# A nanobody against a PemK/MazF family toxin, one substitution at a time

The target is a type II toxin-antitoxin system PemK/MazF family toxin from Thermoplasmata, and the binder is a nanobody; each chain is numbered sequentially from its first residue.

Target sequence: MIIENLQIWSADVWFEEGTQSKPRPVIVVDSVSYSILQLTSKTEREGYVIKDWEKAGLRKPSVIRTDRLVILRESDFKDYVGTLTERDVEGFLTYLRSNPPYH

Starting binder sequence: QVQLQESGGGLVQSGGSLRLSCAASRNIPSFLITGWYRQAPGNQRELVASILLADRIAYVDSVKGRFTISRDIAENTVYLQMNSLNPEDTAVYYCKGQLYEGGRVYDYWGKGTQVTVSS

Both the structures and the binding effects described here are computational inferences, not laboratory observations.

1. What happens when two CDR positions of the starting design change together, Leu32Met in CDR1 + Tyr100Gly in CDR3? The pair is predicted to destabilize the complex strongly, so the starting design remains the incumbent. Binder Tyr100 lies against the target's Leu6, Val89 and Leu93, while Gly100 only grazes Leu93. Met32 keeps Leu93 and adds Val29 and Leu96. Glycine has no side chain, so the lost aromatic ring is a likely contributor, although the pair doesn't isolate it.

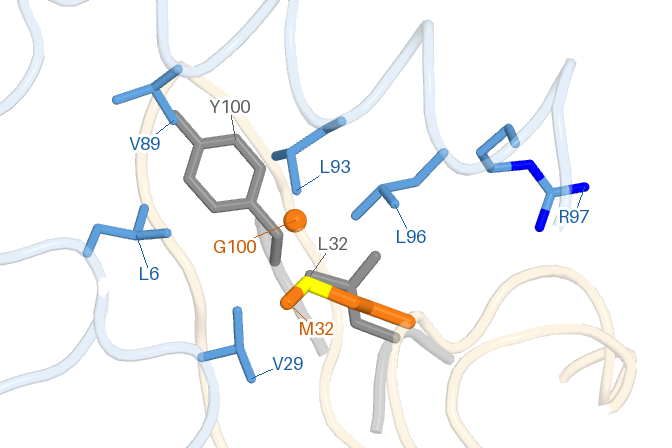
Leu32Met + Tyr100Gly, with the old side chains in gray, the new ones in orange, and target residues Leu6, Val29, Val89, Leu93, Leu96 and Arg97 in blue. These views use one predicted model apiece and draw its polar contacts as dashes; only those that persist from model to model count as bonds in the text.

2. Can a small CDR2 side chain grow a little, through Ala58Val? The substitution is predicted to leave the stability of the complex about the same, and the incumbent stays. Ala58 touches the target's Leu69 and Ile71, and Val58 touches the same two residues. Both side chains are nonpolar and suit this greasy patch, which probably explains why the swap matters so little.

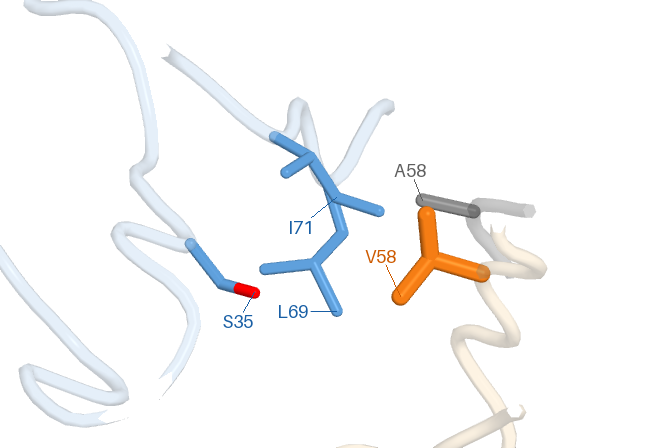
Ala58Val beside target residues Ser35, Leu69 and Ile71.

3. What does Pro29Leu do in CDR1? It is predicted to stabilize the complex, and the leucine version becomes the incumbent. Pro29 has no steady contact with the target. At Leu29 the binder's backbone, rather than its side chain, hydrogen-bonds to the target's Arg97, and nearby Leu32 and Leu52 both gain contact with Val29, though Leu52 gives up Leu96. Proline restricts the backbone, so removing it may be what lets this stretch settle against the target.

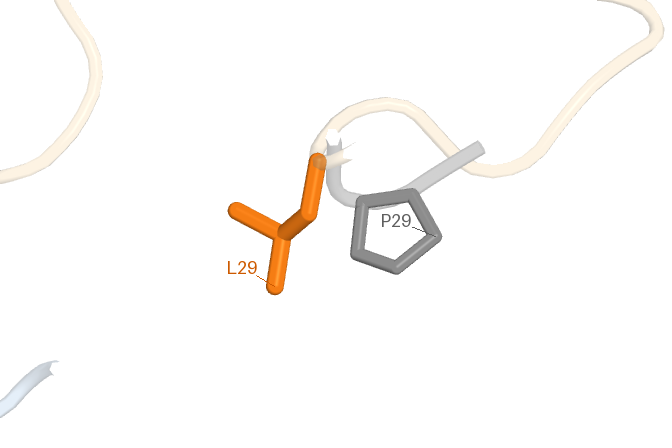
Pro29Leu, where no target residue is close enough to be drawn.

4. Does the shape of a greasy CDR2 side chain matter if its size doesn't change, as in Leu53Ile? This step is predicted to destabilize the complex, and the incumbent stays. Yet Ile53 touches the same target residues as Leu53, Leu96 and Arg97. Elsewhere the changes are mixed: Ser30 gains a backbone hydrogen bond to Arg97, while Lys96 loses Val32. The contacts don't clearly explain the loss; the different branching of isoleucine may fit less well.

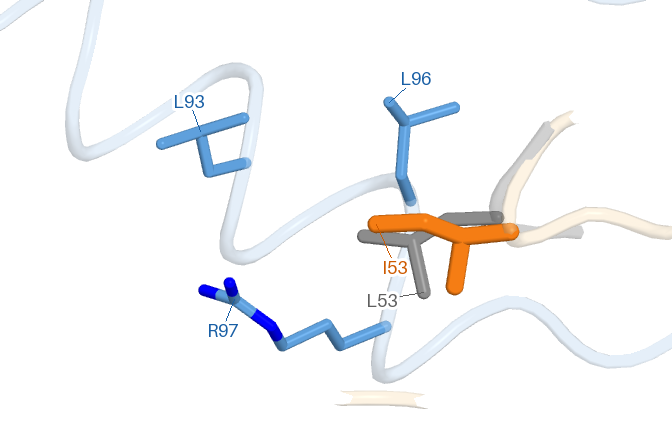
Leu53Ile beside target residues Leu93, Leu96 and Arg97.

5. How does CDR2 respond to Leu52Ile + Ala58Asp? The complex is predicted to be strongly destabilized, and the incumbent is kept. Leu52 had rested on the target's Val29, Leu37 and Leu69, and Ala58 on Leu69 and Ile71. With the pair in place, the model no longer settles on a reliable arrangement, so no new contacts can be read. A negative charge facing Leu69 and Ile71 is a probable culprit, since neutral valine is tolerated at 58, but Leu52Ile is never tested alone.

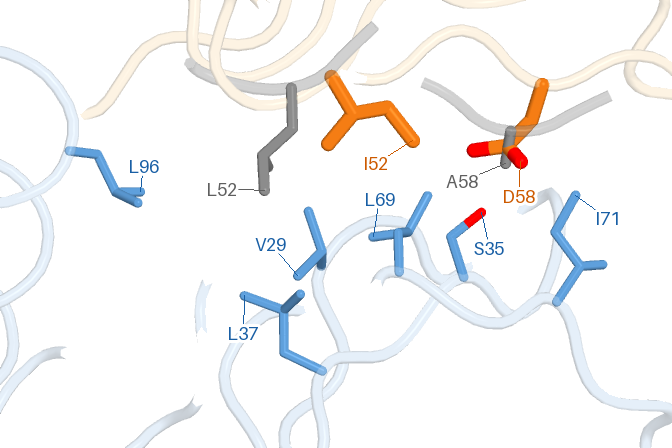
Leu52Ile + Ala58Asp beside target residues Val29, Ser35, Leu37, Leu69, Ile71 and Leu96.

6. What if a charged residue at the edge of CDR2 becomes a small polar one, Asp55Thr? The substitution is predicted to destabilize the complex, and the incumbent holds. This may surprise, because Asp55 has no steady contact while Thr55 reaches the target's Leu96. The binder's Arg56 also gains a hydrogen bond to the backbone of Asp67. Against that, Leu32 loses Val29, Ile33 loses Leu69 and Lys96 loses Val32. Those losses may outweigh the local gain, though the contacts don't settle the matter.

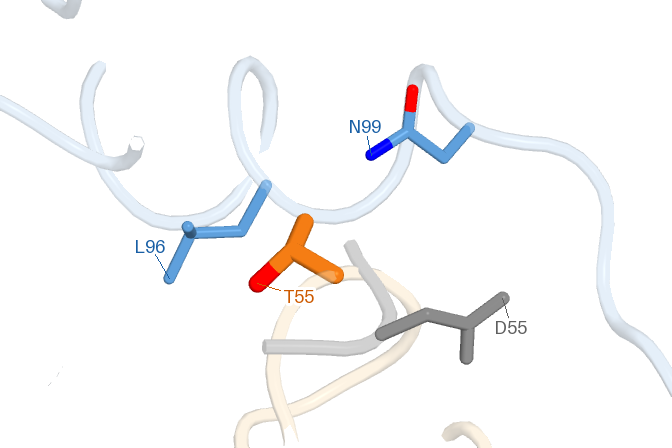
Asp55Thr beside target residues Leu96 and Asn99.

7. What follows from Leu53Tyr in CDR2 + Val105His in CDR3? Together they are predicted to destabilize the complex, so the incumbent stays. Tyr53 keeps Leu53's contacts with the target's Leu96 and Arg97 and adds a hydrogen bond to Arg97. His105 still touches Asn5 and Leu6, as Val105 did. Meanwhile the backbone bond from Leu29 to Arg97 disappears, as do Leu32's contact with Val29 and Ile33's with Leu69. The new bond probably doesn't repay those losses, and the pair leaves open which substitution causes them.

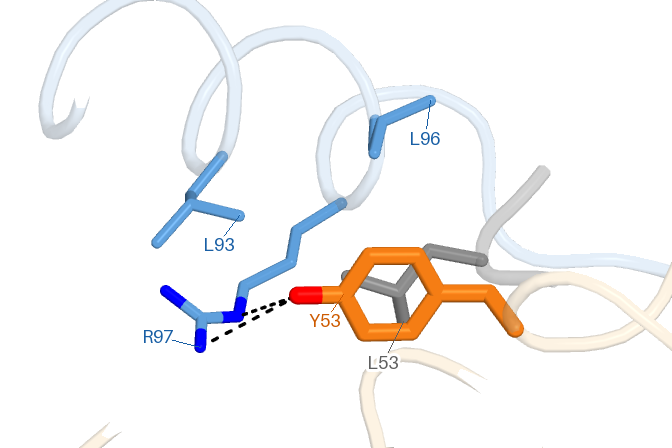
Leu53Tyr beside target residues Leu93, Leu96 and Arg97.

8. Can two long polar side chains give way to greasy ones, Arg56Val in CDR2 + Gln98Ile in CDR3? This step is predicted to stabilize the complex, and the double variant becomes the incumbent. The price is visible: Arg56 loses a hydrogen bond to the backbone of the target's Thr66, and Gln98 loses bonds to Asn5 and to the backbone of Val29. In return Val56 lies against Arg68 and Leu69, Ile98 touches Asp30, and Leu32 gains Phe92. Better nonpolar contact may outweigh the lost bonds, but the two contributions aren't separated.

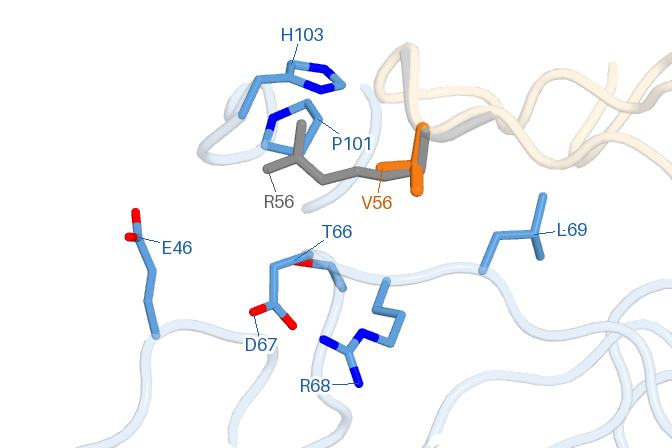
Arg56Val beside target residues Glu46, Thr66, Asp67, Arg68, Leu69, Pro101 and His103.

9. Would an aromatic ring serve at the CDR1 position changed earlier, through Leu29Phe? The predicted stability stays about the same, and the incumbent is retained. The backbone hydrogen bond to the target's Arg97 survives, and the Phe29 side chain also touches Arg97, which Leu29's doesn't. That added contact seems to be worth little.

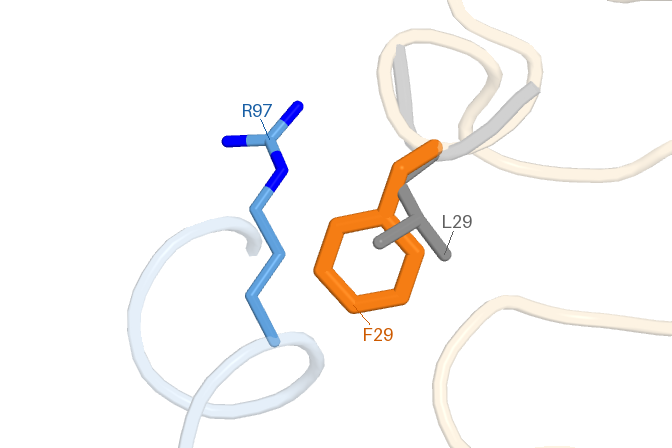
Leu29Phe beside target residue Arg97.

10. What does Ile33Leu, a swap between greasy side chains of equal size, do in CDR1? It is predicted to leave the complex about as stable as before, and the incumbent stays. Ile33 touches the target's Val29 and Leu69; Leu33 keeps Val29 but trades Leu69 for Asp30. Binder Asp107 also no longer sits close to the target's Asp30, which carries the same charge. Similar size and greasiness probably account for the even result.

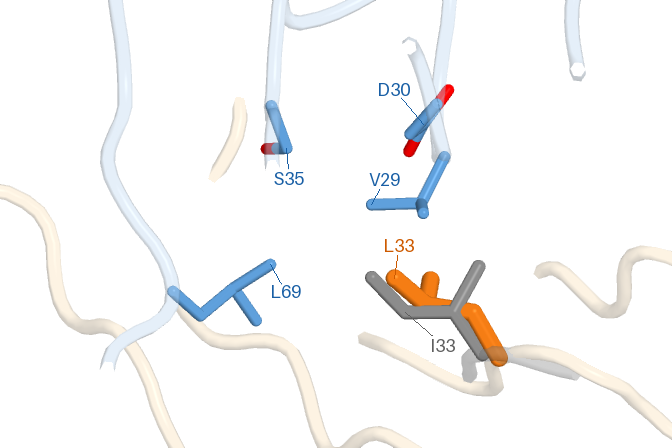
Ile33Leu beside target residues Val29, Asp30, Ser35 and Leu69.

11. Does a little extra bulk help in two places at once, Ala58Val in CDR2 + Val105Met in CDR3? The pair is predicted to make no real difference to stability, and the incumbent remains. Val58 touches the target's Leu69 and Ile71 just as Ala58 does, and Met105 touches Asn5 and Leu6 just as Val105 does. Only Tyr100's contact with Leu6 is lost. All the side chains involved are nonpolar, which fits the small effect.

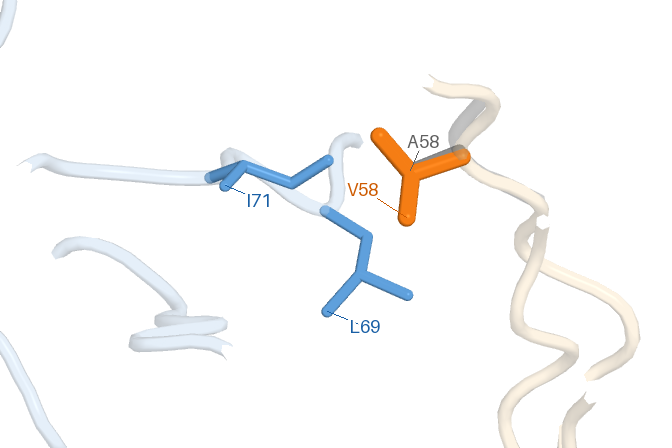
Ala58Val, from the Ala58Val + Val105Met pair, beside target residues Leu69 and Ile71.

12. How much does the side chain at CDR2 position 56 contribute, judged by Val56Gly? Its removal is predicted to destabilize the complex, and the incumbent keeps valine. Val56 lies against the target's Arg68 and Leu69, whereas Gly56 only brushes Leu69. With no side chain, glycine can't cover this surface, the likeliest reason for the loss. Because the substitution stands alone, it also shows that valine matters here in the current design.

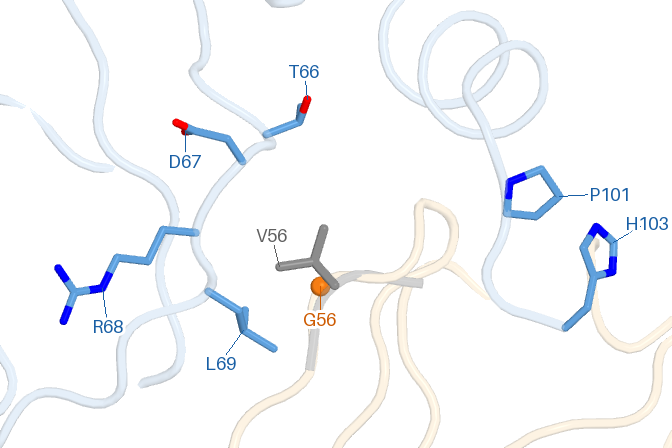
Val56Gly beside target residues Thr66, Asp67, Arg68, Leu69, Pro101 and His103.

13. What becomes of the complex with Ile33Arg in CDR1 + Ser50Asn in CDR2? It is predicted to be strongly destabilized, and the incumbent stays. Ile33 had touched the target's Val29 and Leu69, while Ser50 only skimmed Ser35 and Leu69. The variant has no placement that can be trusted, so its contacts can't be described. A long, charged arginine set against nonpolar residues is the likelier problem, but the pair doesn't prove it.

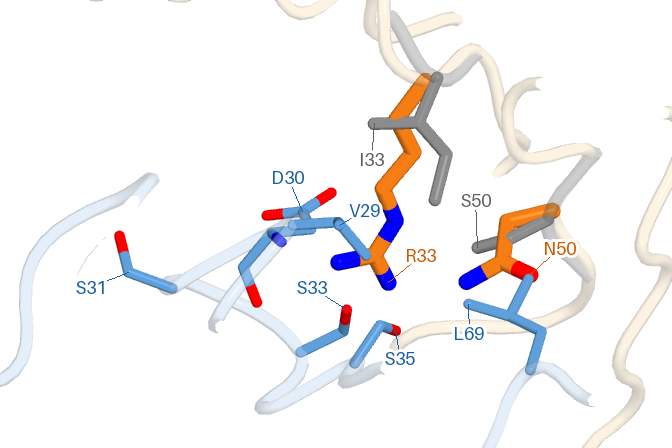
Ile33Arg + Ser50Asn laid onto the earlier design's pose, beside target residues Val29, Asp30, Ser31, Ser33, Ser35 and Leu69.

14. Do two aromatic rings work together in Leu29Phe of CDR1 + Leu53Tyr of CDR2? The combination is predicted to destabilize the complex, and the incumbent stands. Phe29 touches the target's Arg97 but loses the backbone hydrogen bond to it. Tyr53 keeps Leu96, gives up Arg97, and hydrogen-bonds to both the side chain and the backbone of Thr66. Since Leu29Phe alone changes little, suspicion falls on Tyr53, although an effect of the combination can't be excluded.

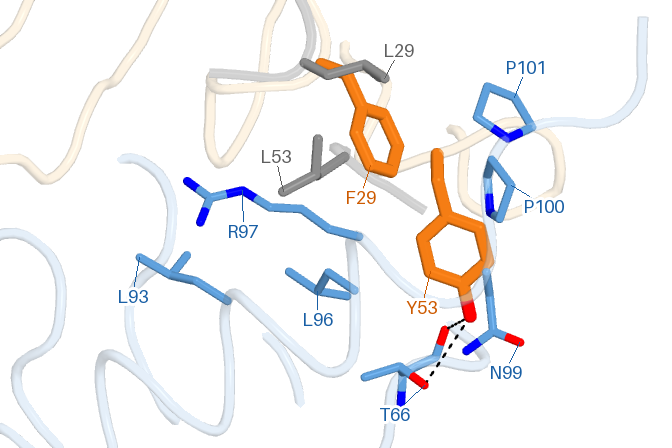
Leu29Phe + Leu53Tyr beside target residues Thr66, Leu93, Leu96, Arg97, Asn99, Pro100 and Pro101.

15. What do two modest changes achieve, Ala54Ser in CDR2 + Ile98Val in CDR3? They are predicted to stabilize the complex, and the new version becomes the incumbent. The direct contacts hardly explain why: Ser54 touches the target's Leu96 as Ala54 did, and Val98 touches Asp30 as Ile98 did. Binder Asp107 does move out of close range of the like-charged Asp30. That relief could help, but the same change at step 10 brought no gain, so the cause stays open.

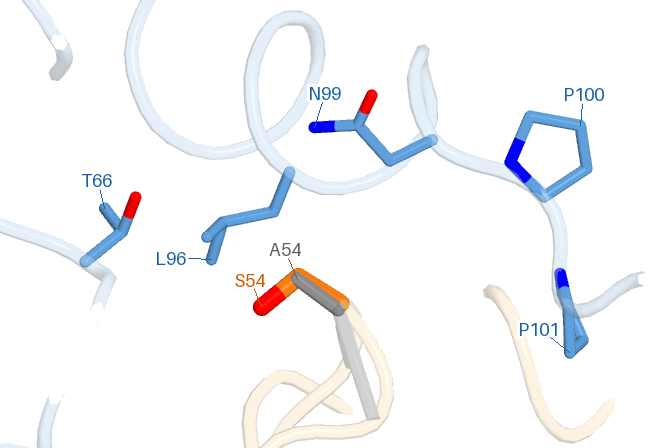
Ala54Ser beside target residues Thr66, Leu96, Asn99, Pro100 and Pro101.

16. Can the tip of CDR2 take larger polar groups, Ser54Asn + Asp55Arg? The predicted stability is about the same, and the incumbent is kept. Asn54 holds Leu96, adds the target's Pro101, and hydrogen-bonds to the backbone of Thr66. Arg55 finds no steady partner, where Asp55 merely skimmed Pro101. The extra contacts of Asn54 bring no net benefit in this pair; why they don't is unclear from the contacts.

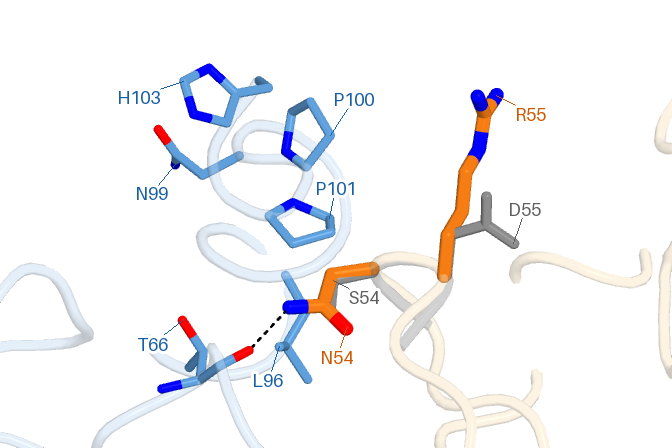
Ser54Asn + Asp55Arg beside target residues Thr66, Leu96, Asn99, Pro100, Pro101 and His103.

17. Is there room for a ring in CDR1 with Ile33Phe, combined with Asp55Glu in CDR2? The pair is predicted to leave stability much as it was, and the incumbent stays. Phe33 keeps the target's Val29 and exchanges Leu69 for Asp30 and Ser35. Glu55, with the same charge as Asp55, still only skims Pro101. Elsewhere, Leu52 gains Leu69, but Tyr37 loses its hydrogen bond to Ser33. These gains and losses may roughly cancel.

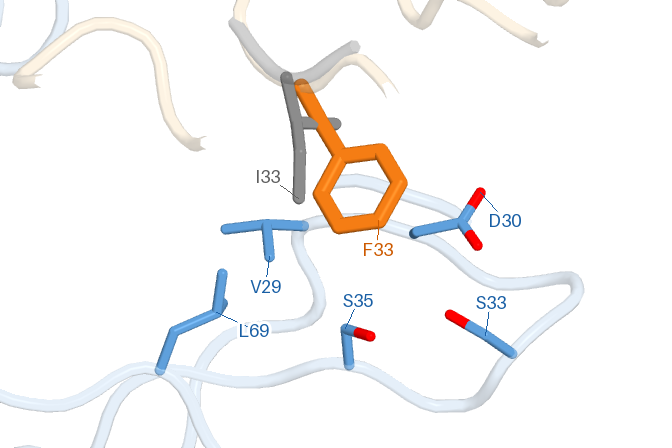
Ile33Phe, from the Ile33Phe + Asp55Glu pair, beside target residues Val29, Asp30, Ser33, Ser35 and Leu69.

18. What do two bulkier side chains bring, Asp55Met in CDR2 + Tyr100Trp in CDR3? Stability is predicted to be about the same, and the incumbent is retained. Met55 settles on the target's Pro101. Trp100 keeps all of Tyr100's partners, Leu6, Val89 and Leu93, and extends to Glu86 and Glu90. Tryptophan preserves the aromatic character of the position, which may be why it is tolerated, but its wider reach brings no clear gain.

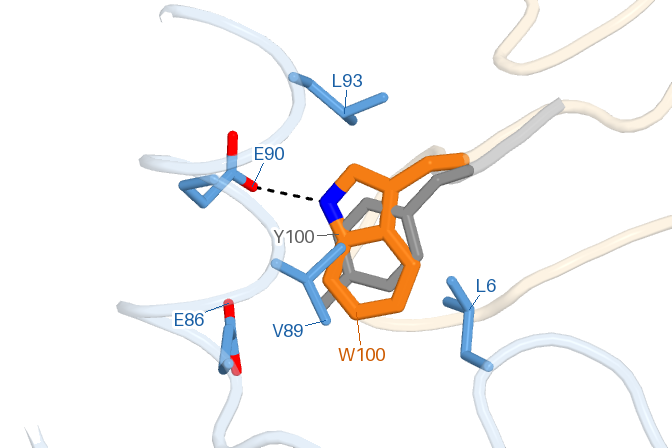
Tyr100Trp, from the Asp55Met + Tyr100Trp pair, beside target residues Leu6, Glu86, Val89, Glu90 and Leu93.

19. And what does Leu32Arg do in CDR1? It is predicted to destabilize the complex strongly, and the incumbent is unchanged. Leu32 had nestled among the target's Val29, Phe92 and Leu93. With arginine, the model finds no dependable placement for the binder. A positive charge is poorly suited to such nonpolar surroundings, which probably explains the result, and here no second substitution shares the blame.

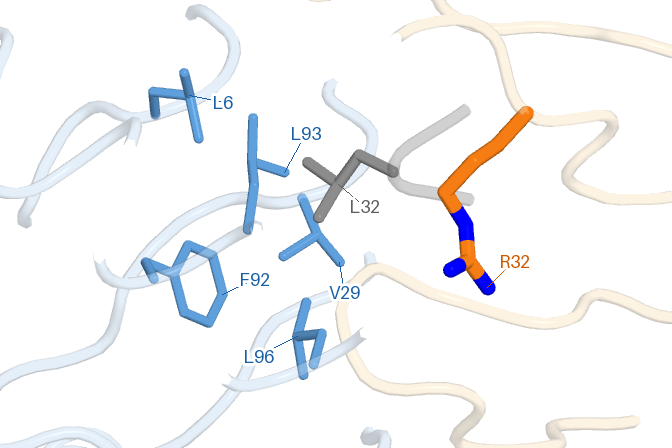
Leu32Arg laid onto the earlier design's pose, beside target residues Leu6, Val29, Phe92, Leu93 and Leu96.

The best design overall is the one from step 15. It differs from the starting design by Pro29Leu + Ala54Ser + Arg56Val + Gln98Val, and its complex is predicted to be far more stable.

Best binder sequence: QVQLQESGGGLVQSGGSLRLSCAASRNILSFLITGWYRQAPGNQRELVASILLSDVIAYVDSVKGRFTISRDIAENTVYLQMNSLNPEDTAVYYCKGVLYEGGRVYDYWGKGTQVTVSS

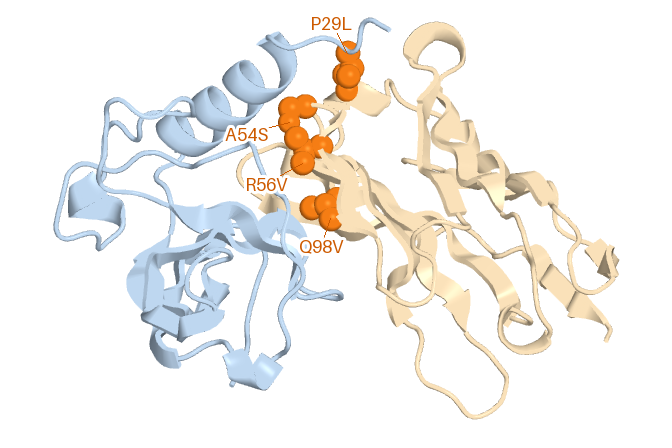
The whole complex, with the target in pale blue, the binder in pale orange, and the side chains that differ from the start as orange spheres.

What does this target want from a binder? The predictions favor a largely nonpolar surface, anchored at a few polar points. Position 32 needs a greasy side chain such as leucine among Val29, Phe92 and Leu93; arginine there is strongly disfavored. Position 33 accepts isoleucine or leucine, and apparently phenylalanine, while arginine is suspect from a paired test. Position 100 seems to need an aromatic ring, tyrosine or tryptophan, to cover Leu6, Val89 and Leu93, though its evidence also comes from pairs.

In CDR2, position 53 favors leucine over isoleucine, and tyrosine does poorly in both of its pairings. Position 56 favors valine over glycine, against Arg68 and Leu69. Position 58 suits alanine or valine beside Leu69 and Ile71, and aspartate there is best avoided, with the caution that it was tested only alongside another change. Position 54 tolerates small or polar residues near Leu96. Position 55 gives mixed signals: threonine is unfavorable alone, while several larger residues pass in pairs.

At position 29, leucine or phenylalanine is preferable to proline, with the backbone bond to Arg97 the likely benefit. Position 98 appears to suit isoleucine or valine, again from paired evidence. Lys96, never varied, forms a salt bridge with the target's Asp30 and is sensible to keep. The broader caution is that an added hydrogen bond or a larger contact area doesn't by itself predict a more stable complex.